# Designing an antibody interface for a YbjN domain protein

How does an antibody hold a surface that mixes exposed backbone, hydrophobic side chains and clusters of carboxylates? Burying any polar group costs it its water, so shape and chemistry have to be matched together. This is the problem posed by a site on a YbjN domain-containing protein from Bacteroidota. All structures here are models, and every outcome comes from computed predictions about the interface, not from measured affinity.

Target sequence: MYEEIISRVEATLKTLGIEPSEAKTGEGQYNINKDEKTEVLVDVWSENDRTFFQVMSPVTKINDDTRIEVLKMLLEENHGMVEAAFTLIQGQIFVKETIECSAFFNQERAISVITRIAFYSETYMTKWNNV

Starting antibody Fv: VH: QVQLQQSGAELVKPGASVKLSCKASGYTFTSYFMYWVKQRPGQGLEWIGEISPHSGDTNFNEKFKSKATLTVDKSSSTAYMQLSSLTSEDSAVYYCTRTALGAYWGQGTLVTVSA VL: DIQMTQSPASLSVSVGETVTITCRASENIEGALAWYQQKQGKSPQLLVYAAEFLGDGVPSRFSGSGSGTQYSLKINSLQSEDFGSYYCQHYLTTPWTFGGGTKLEIK

HC and LC denote the antibody's heavy and light chains, each numbered sequentially from its first residue. On the target, a loop at G17 to E19 lies between helical stretches that carry L16 and E22. A second loop presents D35 and E36, and a helix offers I111, I114, T115 and F119. The HC mainly meets the loops, and the LC mainly meets that helix. Each round is compared with the baseline, the best design so far.

Round 1. HC T30Y and L101V, together with LC G31K and A50F, are predicted to impair binding. HC L101, in CDR-H3, rests against target L16, N33 and I114, whereas the shorter valine keeps no lasting contact. HC Y30 leans on target E22, LC F50 settles against target I111, S112 and T115, and LC K31 finds no partner. The lost reach of leucine may outweigh the new aromatic contacts, though the substitutions are not tested separately. The starting design remains the baseline.

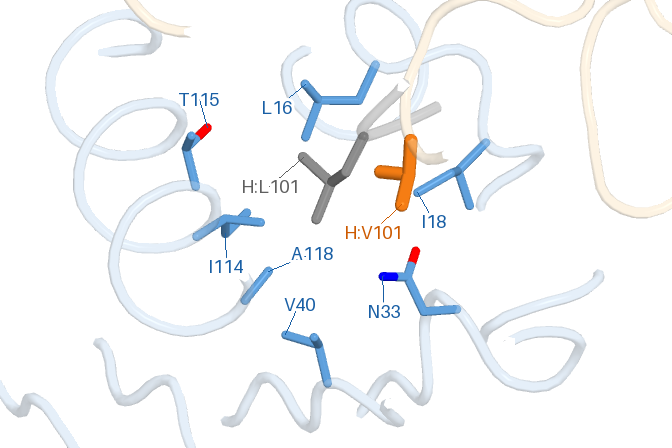
HC L101V near target L16, N33 and I114, with the old side chain in gray, the new one in orange and target residues in blue. Dashes in these pictures mark polar contacts in a single prediction; the text follows the consensus of the predictions, so the two can differ.

Round 2. With HC F33R and R98G, predicted affinity is much lower. In the baseline, HC F33 of CDR-H1 lies across target K14, G17, I18 and E19 and makes a backbone-to-backbone hydrogen bond with G17, while HC R98 forms a salt bridge with target E36. The variant cannot be placed reliably, so its contacts are unknown. Losing both a flat ring and a charge pair is a plausible cause. Neither change is kept.

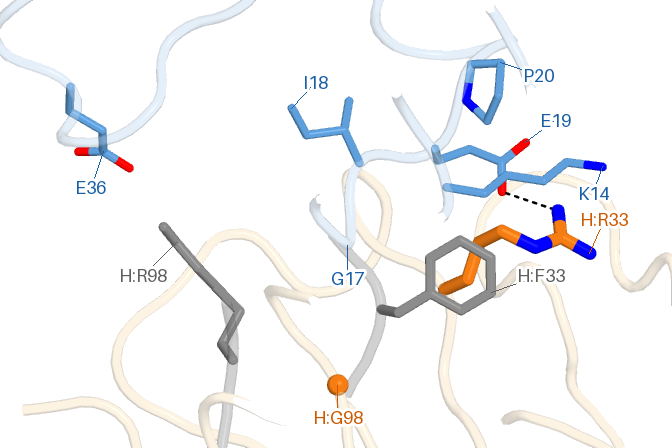
HC F33R and R98G with target K14, G17, I18, E19 and E36.

Round 3. Combining HC Y32Q and F33M with LC E30W and Y91I is predicted to diminish binding sharply. HC Y32 ordinarily touches target I18 and hydrogen-bonds to D35, while LC E30 and Y91 meet target E108 and T15, respectively. No dependable binding mode emerges. Replacing the neighbouring CDR-H1 rings with flexible side chains may remove a firm surface for the target loop, but the LC changes could also contribute. The baseline stands.

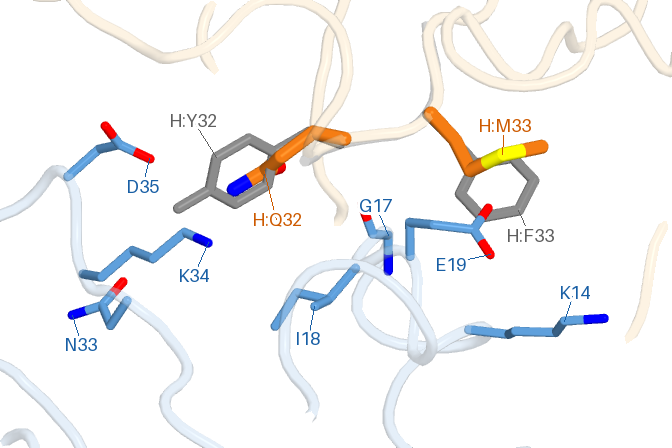
HC Y32Q and F33M laid onto the earlier design's pose, near target G17, I18, E19 and D35.

Round 4. The pair HC F33R and Y104D is predicted to be very harmful. Again the variant's position is uncertain. Besides giving up the ring over the target loop, it replaces HC Y104, a hydrogen-bond partner of target E36, with a carboxylate that would be expected to repel it. F33R now appears in two large setbacks, which casts suspicion on it without isolating it. Both substitutions are dropped.

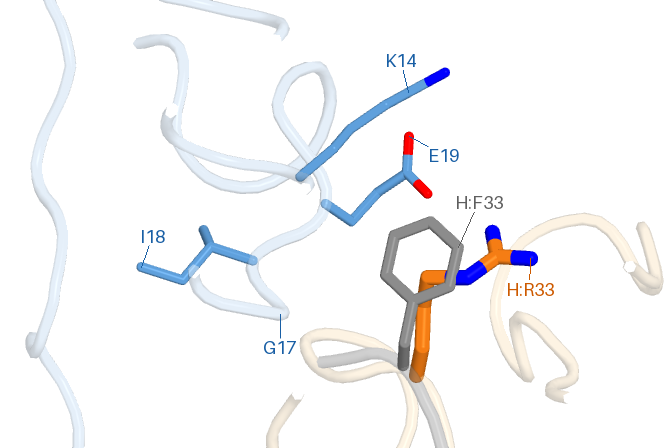
HC F33R laid onto the earlier design's pose, beside target K14, G17, I18 and E19.

Round 5. HC T99F and A100S, both in CDR-H3, are predicted to improve binding. Alanine makes a backbone hydrogen bond with target L16 and touches I18; serine bonds to the L16 backbone and sits against G17. A small hydroxyl side chain plausibly suits this close approach to the main chain. HC F99 only grazes target L16 and G17, as threonine does, so its contacts explain little. Nearby, HC Y27 and T28 release target D35, HC V2 meets it, and HC T28 and Y32 gain hydrogen bonds to target E36 and the N33 backbone, respectively. The pair enters the baseline.

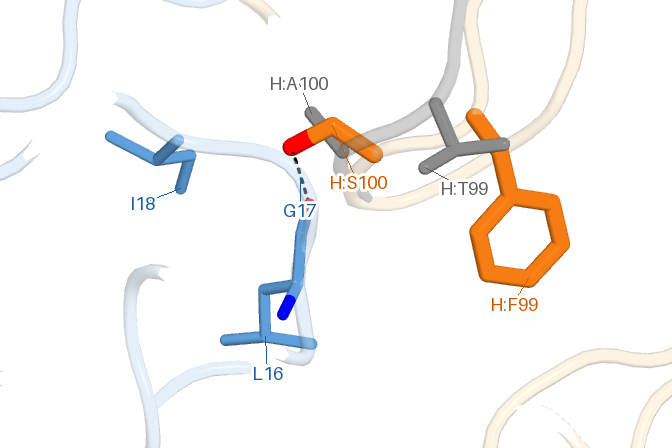
HC A100S and T99F beside target L16, G17 and I18.

Round 6. A variant carrying HC F33M, HC Y104I and LC D56R is predicted to bind worse. Methionine preserves the backbone bond and contact with target G17 but loses K14, I18 and E19. HC Y104, which in this baseline touches and hydrogen-bonds to target D35, gives way to an isoleucine with no stable contact. LC R56 replaces an acid near target E122 and forms salt bridges with E36 and E122. That better charge match apparently cannot pay for the missing rings, and the baseline is unchanged.

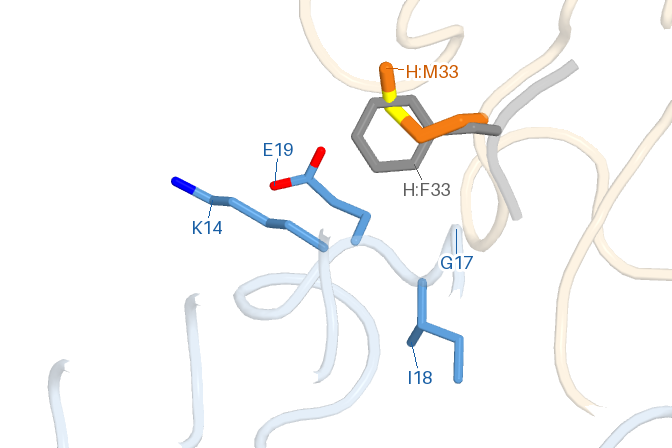
HC F33M with target K14, G17, I18 and E19.

Round 7. HC T30Y and D57E, with LC Y91F and T93P, are predicted to boost binding. HC position 30 trades a hydrogen bond to target E22 for ring contact with it. LC F91 has a looser hold on target T15 than tyrosine does, and HC 57 and LC 93 have no persistent target contact before or after. Elsewhere, HC R98 recovers its salt bridge to target E36, HC Y27 meets E36 and LC Y49 reaches target F119, while the new contacts of HC V2, T28 and Y32 from round 5 disappear. The benefit may be indirect, and no single substitution can claim it. All four are carried forward.

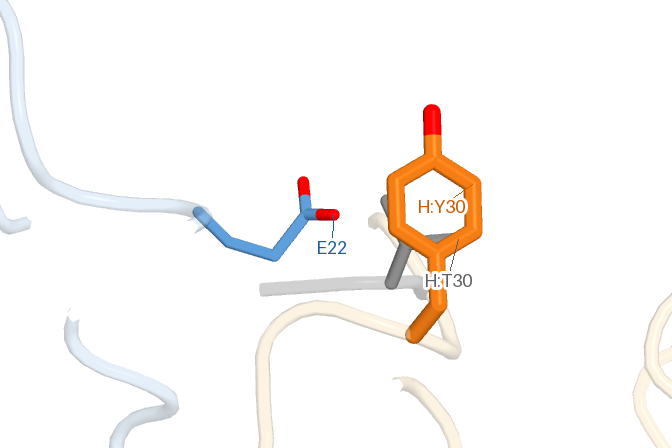
HC T30Y next to target E22.

Round 8. Predicted affinity is far lower with HC Y27S, R98D and S100T plus LC Y49E. The model gives no trustworthy arrangement. In the baseline, HC Y27 and R98 both engage target E36, so the variant removes a ring there and reverses a complementary charge. It also adds a methyl branch where HC S100 bonds to the target L16 backbone, and puts an acid where LC Y49 covers target T115 and F119. Any of these could be costly, and none is retained.

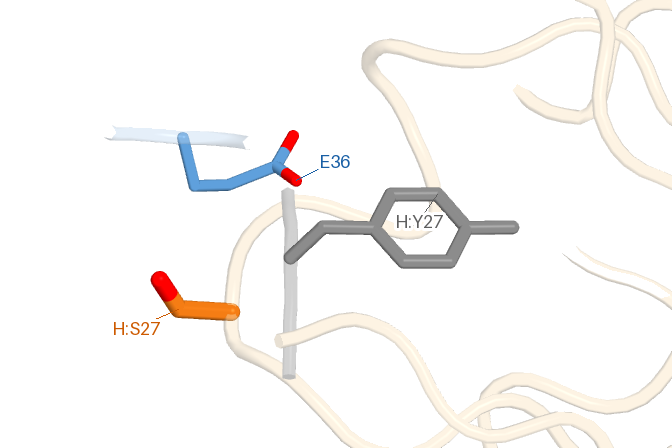
HC Y27S laid onto the earlier design's pose, near target E36.

Round 9. HC Y30R, S52R and H54K are together predicted to be helpful. HC R30 keeps the contact with target E22 and adds a salt bridge. In CDR-H2, HC R52 turns serine's hydrogen bond with target E19 into a salt bridge, although it comes close to the like charge of target K14. HC K54 retains histidine's contacts with target E19 and E22 and its hydrogen bond to S21, and now pairs its charge with E22. Long, basic side chains appear well suited to this acidic patch, and the set becomes the baseline.

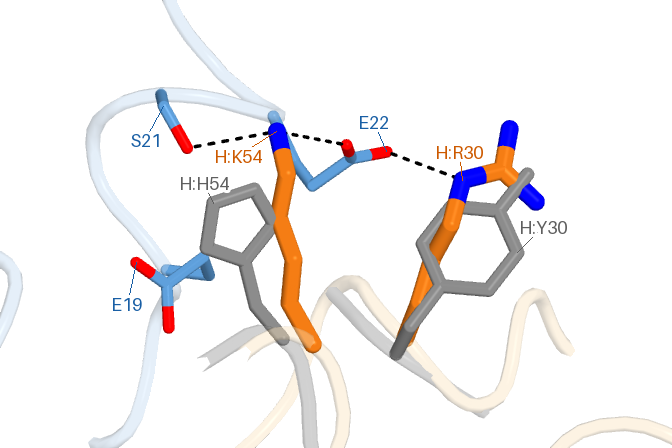
HC H54K and Y30R with target E19, S21 and E22.

Round 10. HC Y35N, S100P and Y104F are predicted to impair binding severely. Asparagine fails to reach target G17, which HC Y35 touches. HC P100 still meets target L16 but, having neither a hydroxyl nor a backbone NH, loses the hydrogen bond. HC F104 likewise stays against target D35 without bonding to it. Despite some new contacts elsewhere, HC L101 leaves target I114 and LC Y49 leaves F119. Nonpolar contact seems a poor replacement for these hydrogen bonds, and the baseline holds.

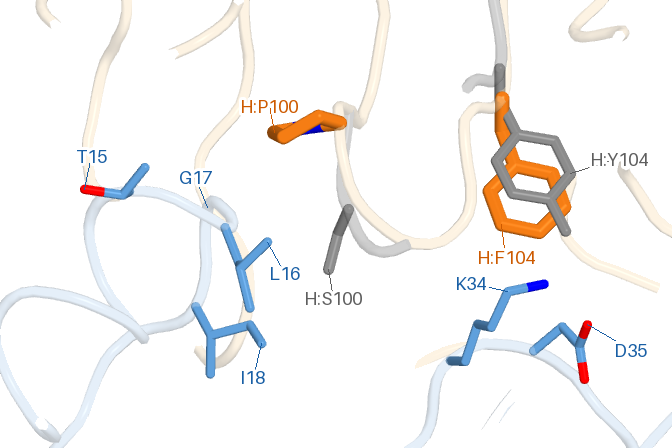
HC S100P and Y104F near target L16, G17 and D35.

Round 11. With HC Y35H and R52D, the antibody is predicted to bind worse. Histidine, like asparagine, loses the contact with target G17. Aspartate at HC 52 removes the positive charge near target K14, but swaps the salt bridge with E19 for an encounter between two acids. This suggests that E19 is the more important neighbour to satisfy, although the change at HC 35 clouds the comparison. The pair is set aside.

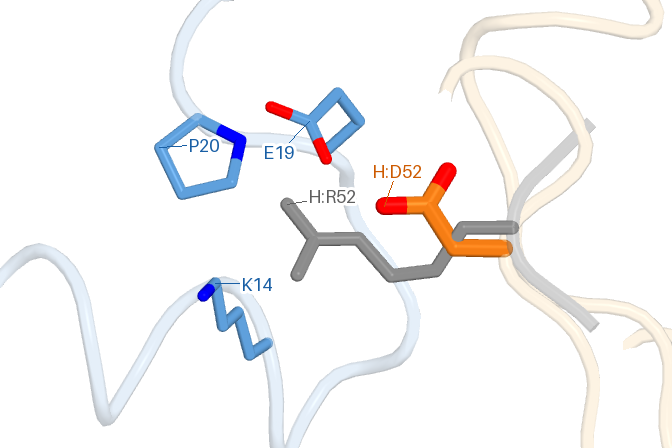
HC R52D among target K14, E19 and P20.

Round 12. HC R98F, LC F53V and LC L92F are predicted to diminish binding greatly. The complex is too uncertain to read new contacts from. Phenylalanine cannot reproduce the HC R98 salt bridge to target E36, and valine is probably too small to span target T115, R116 and F119 as LC F53 does. LC L92 fits against target T15 and Q107, where a ring might be crowded. The baseline stays.

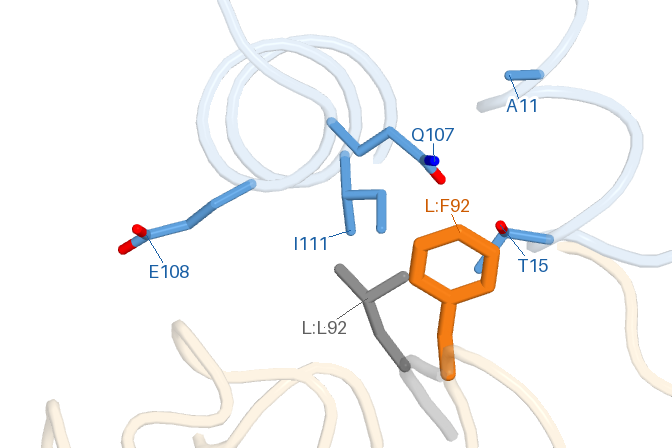
LC L92F laid onto the earlier design's pose, near target T15, Q107 and I111.

Round 13. For HC R98H with LC D56P, predicted affinity is lower. Histidine, shorter than arginine and usually neutral, loses the salt bridge with target E36. Proline removes the acid near target E122 but only brushes that residue. HC Y104 also loses its close fit against target D35, as does LC Y49 against F119. Relieving the repulsion seems insufficient to offset these losses, so neither substitution is adopted.

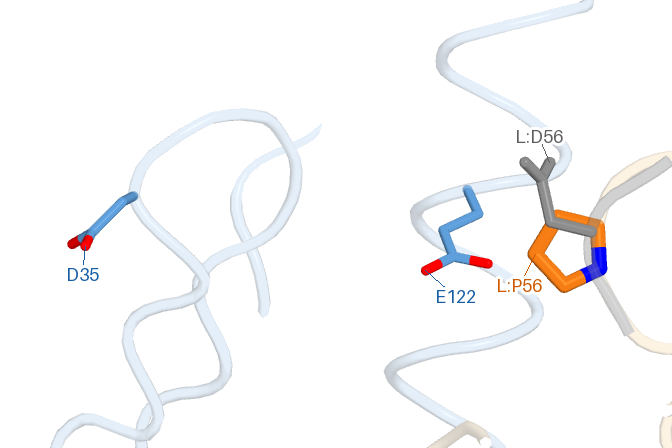
LC D56P with target D35 and E122.

Round 14. HC Y35E and LC G55K are predicted to be strongly harmful. No reliable placement is found. HC Y35 covers target G17, which has no side chain to compensate a glutamate's charge. LC G55 lies at the edge of target F119, where lysine might add awkward bulk. Both explanations are tentative, and the baseline is retained.

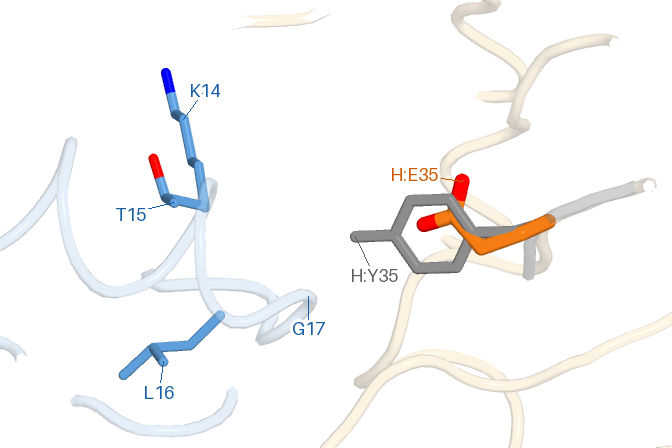
HC Y35E laid onto the earlier design's pose, near target K14, L16 and G17.

The best design overall is that of round 9, which has a confidently modelled interface and is predicted to bind far better than the start. It carries HC T30R, S52R, H54K, D57E, T99F and A100S, with LC Y91F and T93P.

Final antibody Fv: VH: QVQLQQSGAELVKPGASVKLSCKASGYTFRSYFMYWVKQRPGQGLEWIGEIRPKSGETNFNEKFKSKATLTVDKSSSTAYMQLSSLTSEDSAVYYCTRFSLGAYWGQGTLVTVSA VL: DIQMTQSPASLSVSVGETVTITCRASENIEGALAWYQQKQGKSPQLLVYAAEFLGDGVPSRFSGSGSGTQYSLKINSLQSEDFGSYYCQHFLPTPWTFGGGTKLEIK

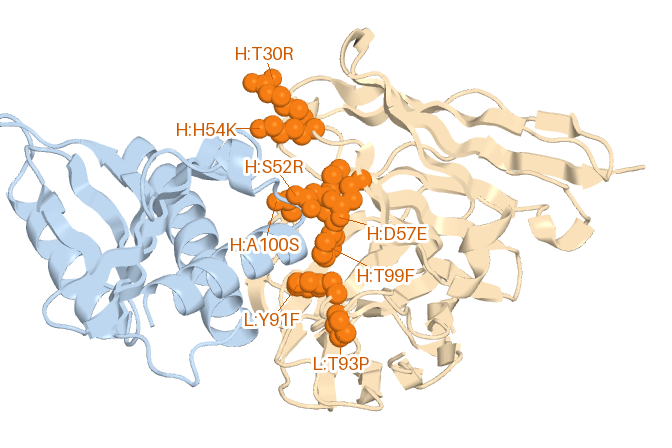
The whole final complex, with the target in pale blue, the antibody in pale orange and side chains that differ from the start as orange spheres.

What does this target want from a binder? Every round changes several residues, so the preferences at single positions are inferences. The predictions favor long, positive side chains at HC 30, 52 and 54, facing target E19 and E22, and arginine at HC 98 for target E36. Over the target loop around G17, they favor aromatic rings at HC 32, 33 and 35, with a small hydrogen-bond donor at HC 100 for the L16 backbone. Tyrosine at HC 104 supplies both a ring and a hydroxyl for target D35. Along the target helix from I114 to F119, they favor the reach of leucine at HC 101 and rings at LC 49 and 53.

The predictions weigh against placing acids opposite target E19, D35 or E36, burying charge over G17, and stripping away rings or hydrogen-bond donors that already have partners. Like charges remain at LC E30 and D56, near target E108 and E122, but no tested variant that removes either is predicted to bind better, perhaps because each also gives up established HC contacts.